Interviewer: The target is a LuxR family two-component transcriptional regulator from Spirochaetales: MAKTFYIVDDHELLRIGTISFIEKKSDWICKGNAGTPESELSDLALLSGGNMLPDLVISDLNFSGDDAGFDFIAKLHTLYPELKIIVYSMFFSAGMVQTAIQNGAAGYISKNAPSDELIECMENAFVQKELRENLVKFNSFTDALTQREKQVMALILQNLSNMQIAEKLQIRQRAVENYISSIYEKTGINDKKEFISQFGK

The starting nanobody, numbered sequentially like the target, is: EVQLVESGGGLVKPGGSLRLSCAASGFTLSSYVMFWFRQAPGKEREFVSAIGPFGGVNYADSVKGRFTISRDNAKNSLYLQMNSLRAEDTAVYYCVTARLLFYFLKEYWGQGTLVTVSS

A model of the two together, with the target as the first chain:
């Protein structure tokens, strides 16, 4: 049976393009979309009353410059505990992922991510919620890379050598080696090919 | 490559004990939240236990007091000590972890080890 989704985002062209991409590249079926949380709530109430609640919502965090996106996720989760919510946001940090999951999100993905990975994130939303809750409880997301480590990681993913990374960032090669060691420790991977395979594209 | 390989499953009588092991490679197990999940025949996967990087533990109500999660940092291994086993504990047990990637949360599951509790 095909899974169904709903998307809420105040950026209309993104919303329409995302729906088209998902439906073209997968068996997911869009049940609706909205530009505001209020319109989404009205649509979901109608769909729920007809036993047609979507399986998943793709939700932006920021509507009209308001910081209330996390509270809205919590409201949806309380109203519809079985509804999977993934956050699709221009902003991405370990703290934001942690907060989204604490408020009931089943996943979080950056709008800067490769589009094929959006569908993977949607599928992963259906794994056990206790996994996500315990990740939040034990703060595993606080081990996220520092800003400099993110810069180094991005260059590793471009398959640059340590010398090339050192030149580009204008730091010593020994410092690059230390950043790489820290990145591998934090990600649990100690092989460049596997690292690129796991995090590339 | 992240790999999780479970072992130690088998047939045991009710009231008996069994210890499951999970060998991890491709990452430092003690830096991550590690999990045991299980799936009984015809049922959905369910949470059993978790252990955090600083030693905090959590258990499903159905196993609390009977099961103990632990790890050995030197062997990069996760364990589940299962005592006072019951027929309803019969399931495939999975070693699980998850990591935050730049773009999304990624989950890693082992292949599972079968535990059968039967007279």
């Amino acid at each position: 049976m095909a899974k169904t989704f709903y998307i809420v985002d105040d950026h209309e062209l993104l919303r329409i393009g995302t729906i088209s991409f998902i439906e073209k590249k997968s068996d997911w079926i869009c049940k609706g979309n909205a530009g505001t949380p209020e319109s989404e709530l009205s649509d979901l109430a109608l769909l729920s009353g007809g036993n047609m609640l979507p399986d998943l919502v793709i939700s932006d965090l920021n509507f009209s410059g308001d910081d209330a996106g996390f509270d809205f996720i919590a409201k949806l989760h309380t109203l519809y505990p079985e509804l999977k919510i993934i956050v699709y946001s221009m902003f991405f940090s370990a703290g934001m992922v942690q907060t989204a999951i604490q408020n009931g999100a089943a996943g979080y993905i950056s709008k800067n991510a490769p589009s094929d990975e959006l569908i993977e994130c949607m599928e992963n939303a259906f794994v056990q919620k206790e996994l996500r809750e315990n990740l939040v409880k034990f703060n595993s997301f606080t081990d996220a890379l520092t800003q400099r480590e993110k810069q180094v990681m991005a260059l590793i993913l471009q398959n640059l050598s340590n010398m090339q990374i050192a030149e580009k960032l204008q730091i010593r090669q020994r410092a690059v080696e230390n950043y790489i060691s820290s990145i591998y420790e934090k990600t649990g991977i100690n092989d460049k090919k596997e690292f690129i395979s796991q995090f590339g594209k | 490559e992240v790999q999780l390989v479970e072992s130690g499953g088998g047939l045991v009588k009710p009231g008996g004990s069994l210890r499951l092991s999970c060998a991890a490679s491709g990452f430092t197990l003690s830096s991550y939240v590690m999990f045991w999940f299980r799936q009984a025949p015809g049922k959905e996967r369910e949470f059993v236990s978790a252990i955090g990087p600083f030693g905090g533990v959590n258990y499903a109500d159905s196993v609390k007091g009977r099961f103990t999660i632990s790890r050995d940092n030197a062997k990069n291994s996760l364990y589940l000590q299962m005592n006072s086993l019951r027929a309803e504990d019969t399931a495939v047990y999975y070693c699980v972890t998850a990591r935050l990637l730049f773009y999304f949360l990624k989950e890693y599951w082992g292949q599972g080890t079968l535990v059968t509790v039967s007279s």

Designer: Every structure and every effect on binding here is a computational prediction, not a measurement.

Interviewer: Is the binder replacement G52W tolerated without loss of affinity?

Designer: No, predicted affinity falls sharply. Gly52, in the binder's CDR2, only grazes the target's Phe138. With tryptophan there, the binder has no reliably modelled position on the target, so I can only infer that the large ring lacks room. The starting design remains the reference, meaning the best so far, on which each round builds.

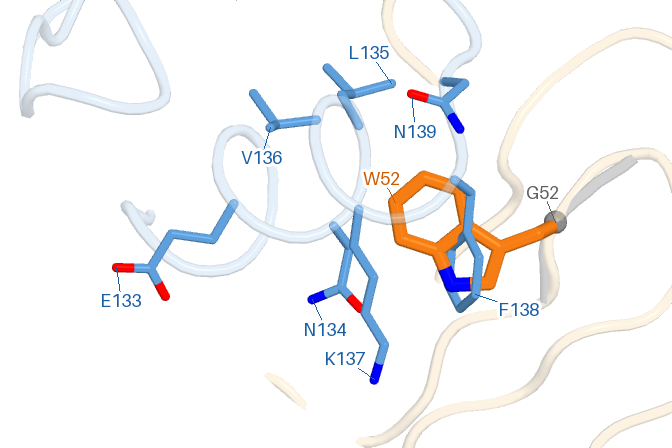
G52W overlaid on the earlier pose near target Asn134, Leu135 and Phe138, with the old side chain gray, the new one orange and target residues blue. Throughout, dashed lines are the polar contacts of just the one model drawn; the description keeps to bonds found in a majority of the models.

Interviewer: Does F104G make a better or a worse binder?

Designer: Neither; predicted binding stays comparable. Phe104, in the binder's CDR3, rests against target Ile109 and Glu117, whereas glycine merely brushes target Phe92 and Tyr108. The binder's Tyr103 trades target Asn112 for Glu117, which may partly compensate. The reference keeps Phe104.

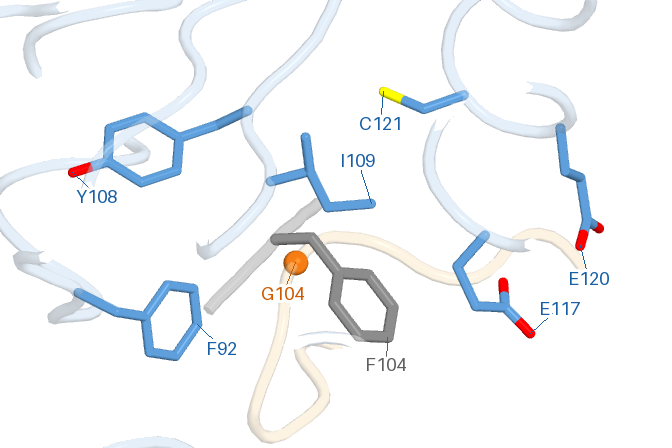
F104G with target Phe92, Tyr108, Ile109 and Glu117.

Interviewer: What does F104S do to binding?

Designer: Nothing notable; modelled binding holds steady. Serine also gives up the packing against target Ile109 and only skims Phe92, Tyr108 and Glu117. Together with glycine, this suggests the ring contributes little in this design. The reference is unchanged.

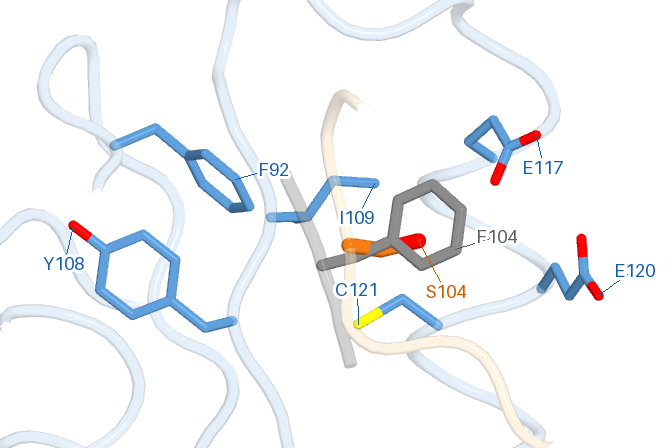
F104S beside target Phe92, Tyr108, Ile109 and Glu117.

Interviewer: Is F102P predicted to strengthen or weaken binding?

Designer: It is predicted to strengthen it. The binder's Phe102 lies against target Met153 and Leu157, while proline hardly reaches target Phe92. However, binder Tyr103 now packs against target Ser110, and binder Glu107 against target Asn124. Proline restricts the backbone, so it may shape CDR3 in a way that seats its neighbours better. This variant becomes the reference.

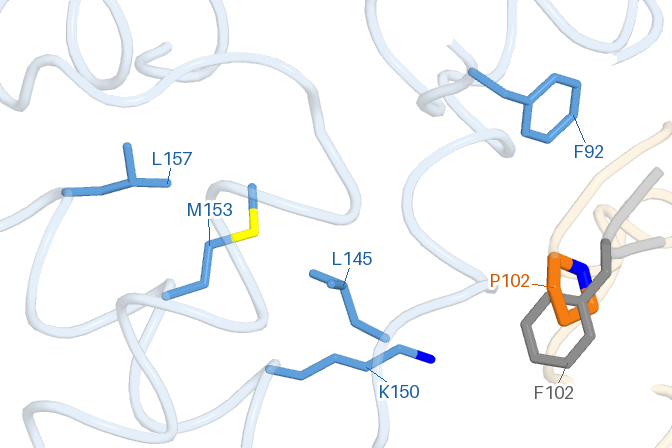
F102P with target Phe92, Met153 and Leu157.

Interviewer: Can the binder take E107Y without losing affinity?

Designer: Yes, and predicted affinity even improves. In CDR3, glutamate contacts target Asn124 and Leu131; tyrosine contacts Asn124 and Val127. The binder also shifts, bringing its Val33 against target Ser140. An uncharged aromatic ring plausibly suits this partly hydrophobic patch better than a carboxylate. E107Y joins F102P in the reference.

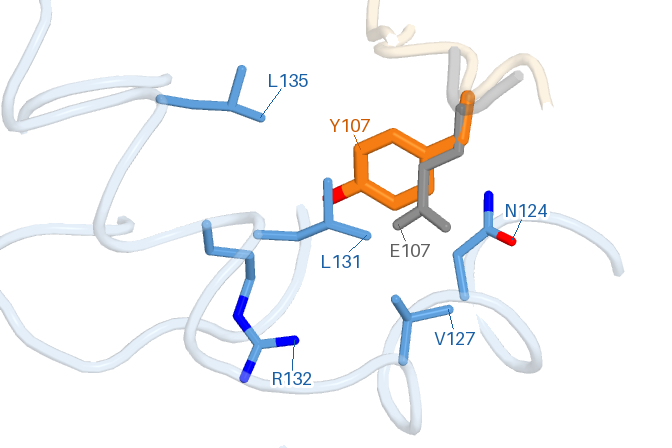
E107Y near target Asn124, Val127 and Leu131.

Interviewer: Is the binder better or worse with L105F?

Designer: Worse, by prediction. Leu105 in the binder's CDR3 sits against target Phe141, and phenylalanine meets target Leu135 instead. Binder Leu100 also loses Phe141, and binder Val33 loses target Ser140. The ring seems to disturb a hydrophobic cluster that leucine fits, so leucine stays.

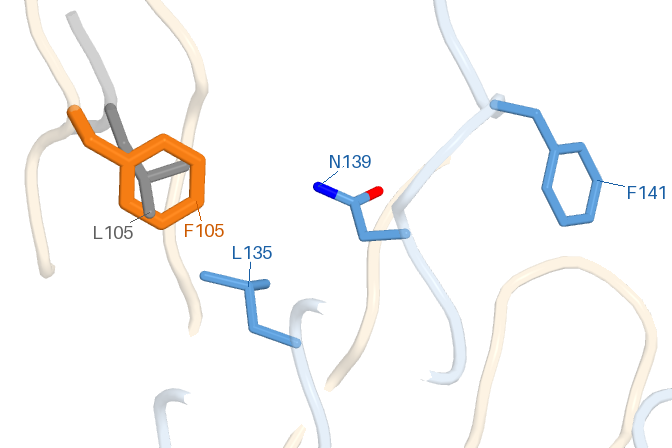
L105F with target Leu135, Asn139 and Phe141.

Interviewer: How does F104K affect binding?

Designer: It weakens predicted binding. Lysine forms salt bridges with target Glu117 and Glu120 but gives up phenylalanine's contact with Ile109. The pose moves, and the binder's Lys106 loses its own bridge to Glu120. Since glycine and serine are tolerated in earlier rounds, competition between the lysines is a likelier cause than the missing ring. Phe104 stays.

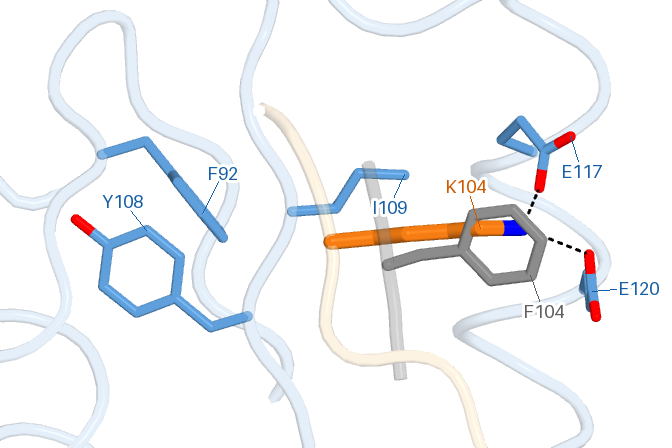
F104K beside target Ile109, Glu117 and Glu120.

Interviewer: Should we expect A98G to strengthen or weaken binding?

Designer: Neither; predicted binding stays about the same. The contact between binder Ala98, in CDR3, and target Leu135 fades with the methyl group gone. Meanwhile binder Thr28, Ser31 and Phe54 pick up target Glu185, Lys186 and Ala144, respectively, perhaps offsetting that loss. The reference keeps alanine.

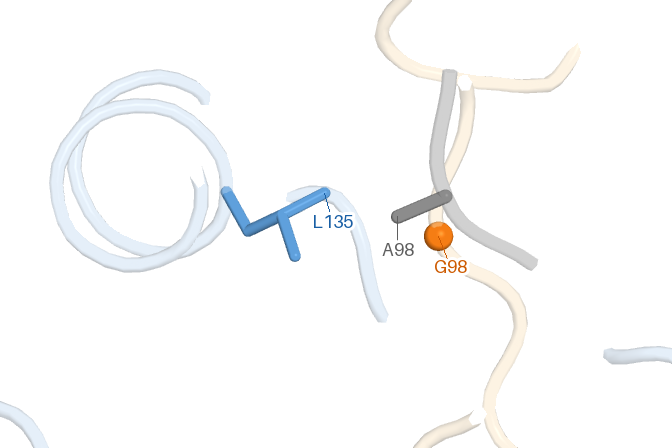
A98G with target Leu135.

Interviewer: Is L100H tolerated with affinity intact?

Designer: No, much of the predicted affinity is lost. The binder's Leu100, in CDR3, nestles among target Phe92, Ala94 and Phe141. Histidine keeps Phe92 and Ala94 but exchanges Phe141 for Gln198. Its polar ring is probably a poor match for this hydrophobic site, despite a new contact between binder Phe104 and target Glu120. Leucine is retained.

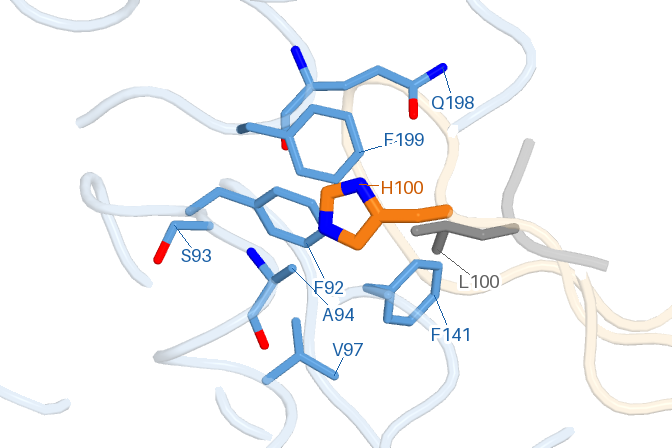
L100H among target Phe92, Ala94, Phe141 and Gln198.

Interviewer: On the current reference, does G52W give a better or a worse binder?

Designer: A far worse one, as modelled. Where glycine lightly touches target Phe138, tryptophan presses on Asn134 and the binder is displaced. Contacts form with target Asn139 and Leu157, but binder Val33, Phe35 and Phe47 lose target Ser140, Asn134 and Glu130, respectively. Again I infer too little room, and glycine stays.

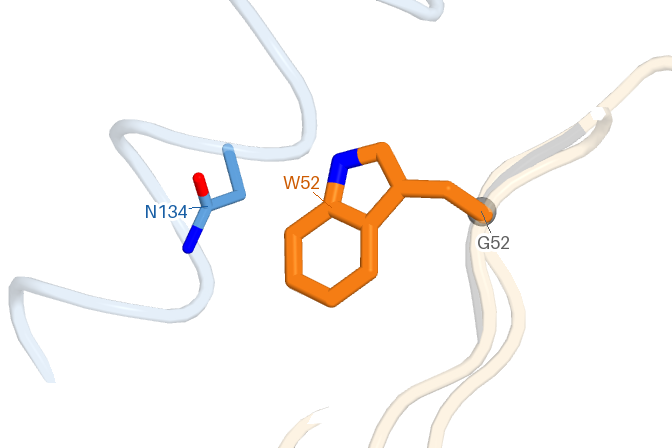
G52W near target Asn134, with the old binder overlaid on the new pose.

Interviewer: What happens to binding with F35Y?

Designer: Computed binding holds steady. Phe35, in the binder's CDR1, lies against target Leu131, Asn134 and Leu135. Tyrosine adds a hydrogen bond to the backbone of Leu131 but lets go of Leu135, which binder Leu105 picks up. Binder Phe47 also loses Asn134. The gains and losses appear to cancel, and the replacement is not carried forward.

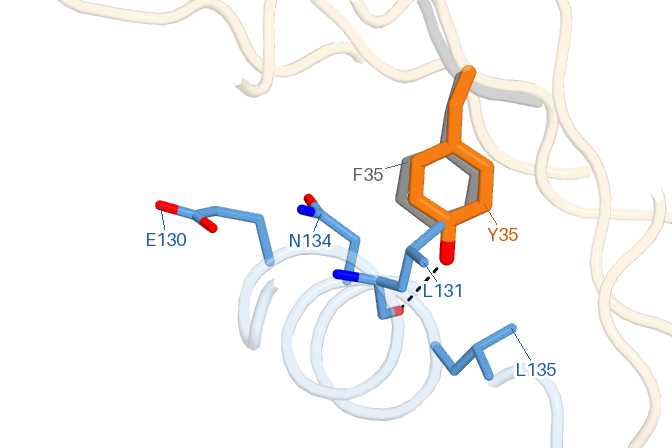
F35Y with target Leu131, Asn134 and Leu135.

Interviewer: Is the G52E variant predicted to bind more strongly or more weakly?

Designer: Much more weakly, the prediction says. Glutamate packs against target Phe138, which glycine only grazes. CDR1 gains contacts with target Asn139 and Thr142, but binder Phe47 and Ala50 come away from target Asn134, and binder Val33 from target Ser140. With both an acidic and an aromatic side chain faring badly, size is the likely problem. Gly52 remains.

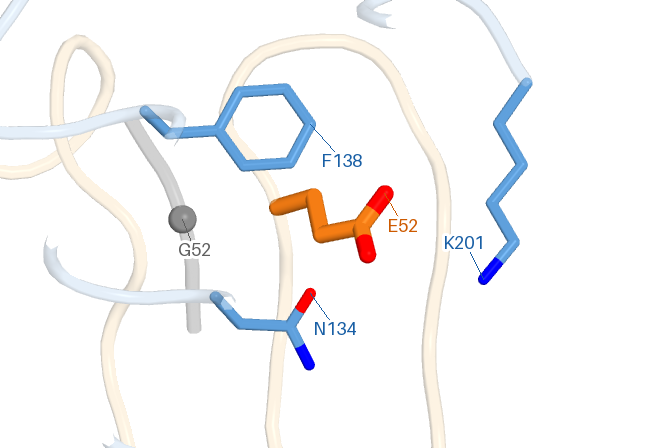
G52E beside target Asn134, Phe138 and Lys201.

Interviewer: Does affinity hold up with N58L?

Designer: No, predicted affinity drops steeply. Asn58, in the binder's CDR2, hydrogen-bonds to target Asn134 and leans on Phe138. Leucine touches target Lys137 and Phe138, but its side chain cannot make that bond, and binder Ala50 loses Asn134 too. The hydrogen bond probably helps position this edge of the interface. The reference keeps asparagine.

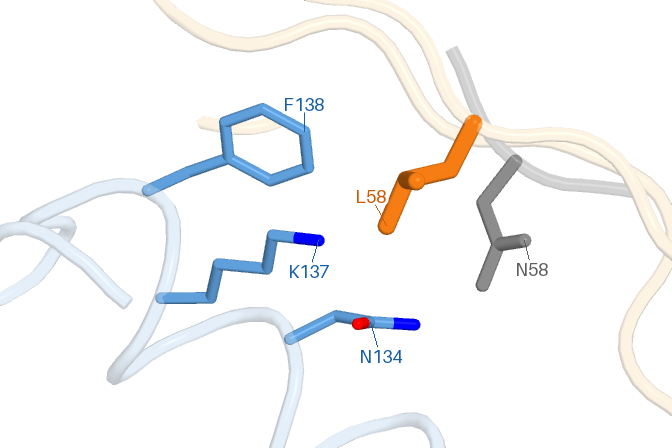
N58L with target Asn134, Lys137 and Phe138.

Interviewer: Does A98M turn this into a better or a worse binder?

Designer: A worse binder, in the prediction. Alanine touches only target Leu135, while methionine also reaches Leu131 and Arg132. Yet binder Phe35 loses Leu135, and binder Leu105 loses target Phe141. Given that glycine is tolerated, the longer side chain probably crowds its neighbours. Alanine stays.

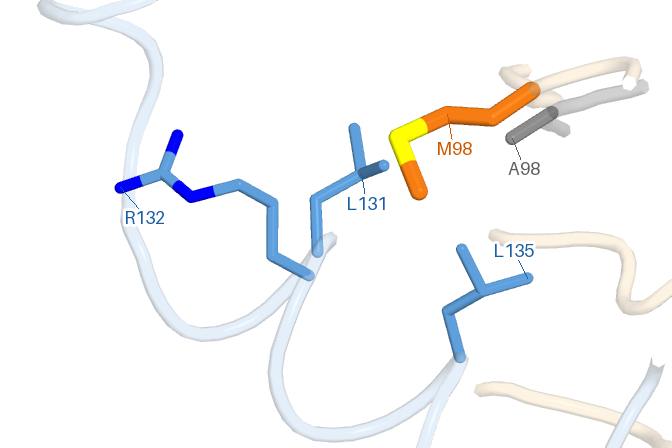
A98M near target Leu131, Arg132 and Leu135.

Interviewer: What does Y107W do to binding?

Designer: It greatly weakens modelled binding. Tryptophan keeps tyrosine's contact with target Asn124 but leaves Val127 for Leu131 and Leu135, while binder Leu105 parts from target Phe141. Being aromatic is apparently not enough, and the larger ring may intrude on the adjacent packing. Tyrosine remains in the reference.

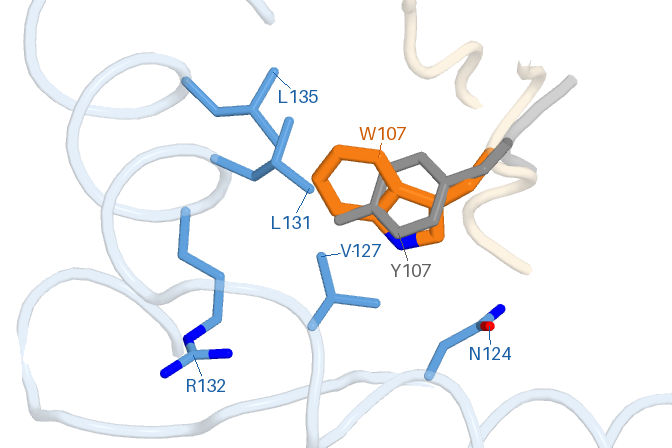
Y107W with target Asn124, Val127, Leu131 and Leu135.

Interviewer: Is L101S predicted to strengthen or weaken binding?

Designer: It is predicted to strengthen it. Leucine and serine alike only skim target Phe92, so this CDR3 position's own contacts don't explain the gain. Nearby, binder Leu100, Tyr103 and Phe104 gain target Val97, Pro114 and Glu120, respectively, although binder Arg45 loses a backbone hydrogen bond with target Gln128. A small polar residue may let the loop settle closer. This variant becomes the reference.

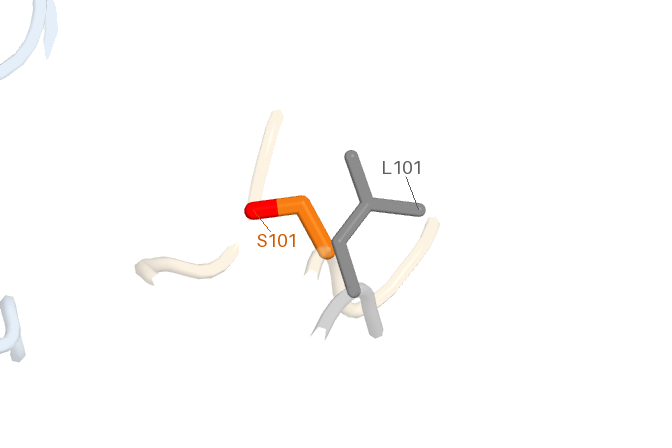
L101S, with no target residue near enough to be drawn.

Interviewer: Is Y103L tolerated without loss of affinity?

Designer: No, predicted affinity declines. Leucine preserves this CDR3 residue's backbone hydrogen bond with target Ser110 and its packing against Ser110, Asn112 and Ala113, but misses Pro114. Binder Lys106 gains a salt bridge with target Glu117, yet binder Leu100 loses target Val97, and binder Phe104 loses target Glu120 and Cys121. Tyrosine's reach may help seat the whole loop, and it stays.

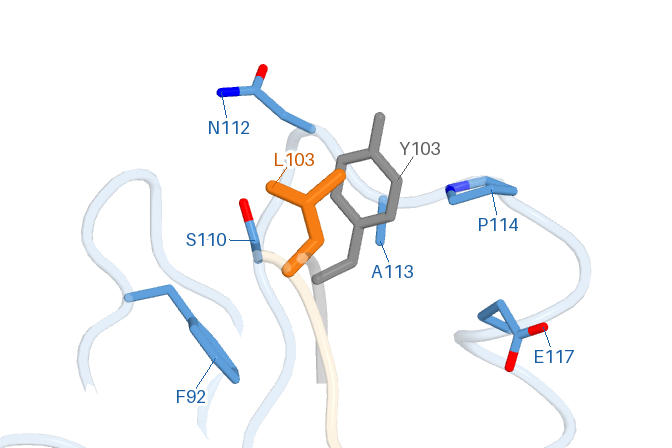
Y103L beside target Ser110, Asn112, Ala113 and Pro114.

Interviewer: Which design ranks highest overall?

Designer: The L101S/F102P/E107Y variant, which is predicted to bind far better than the start and has a confidently modelled interface: EVQLVESGGGLVKPGGSLRLSCAASGFTLSSYVMFWFRQAPGKEREFVSAIGPFGGVNYADSVKGRFTISRDNAKNSLYLQMNSLRAEDTAVYYCVTARLSPYFLKYYWGQGTLVTVSS

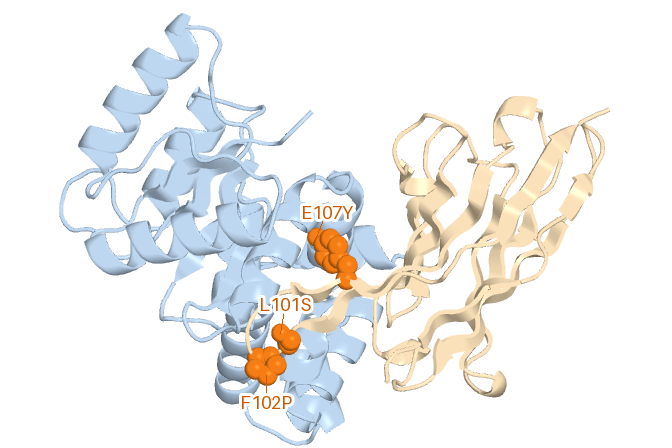
The final complex, with the target pale blue, the binder pale orange and the L101S/F102P/E107Y side chains as orange spheres.

Interviewer: What does this target want from a binder?

Designer: The predictions favor closely sized hydrophobic side chains against its helices. Binder Leu100 meets target Phe92, Ala94, Val97 and Phe141; binder Leu105 meets target Leu135 and Phe141; and binder Tyr107 covers target Asn124, Val127 and Leu131. The binder's Val33, Phe35, Phe37 and Phe47 extend that surface, though only position 35 is varied here, and tyrosine does about as well there.

They also favor binder Asn58 for its hydrogen bond to target Asn134, and binder Tyr103, which pairs with the backbone of target Ser110 and reaches Pro114. Elsewhere in the binder, they prefer glycine at 52, a small residue at 98, and serine and proline at 101 and 102, where loop shape seems to matter more than direct contact. Position 104 tolerates small residues, at least in the starting design.

The predictions argue against bulk at 52 or 98, histidine at 100, leucine at 58 or 103, lysine at 104, phenylalanine at 105 and tryptophan at 107. Several of these make new contacts while their neighbours lose old ones, so a replacement is best judged across the whole interface.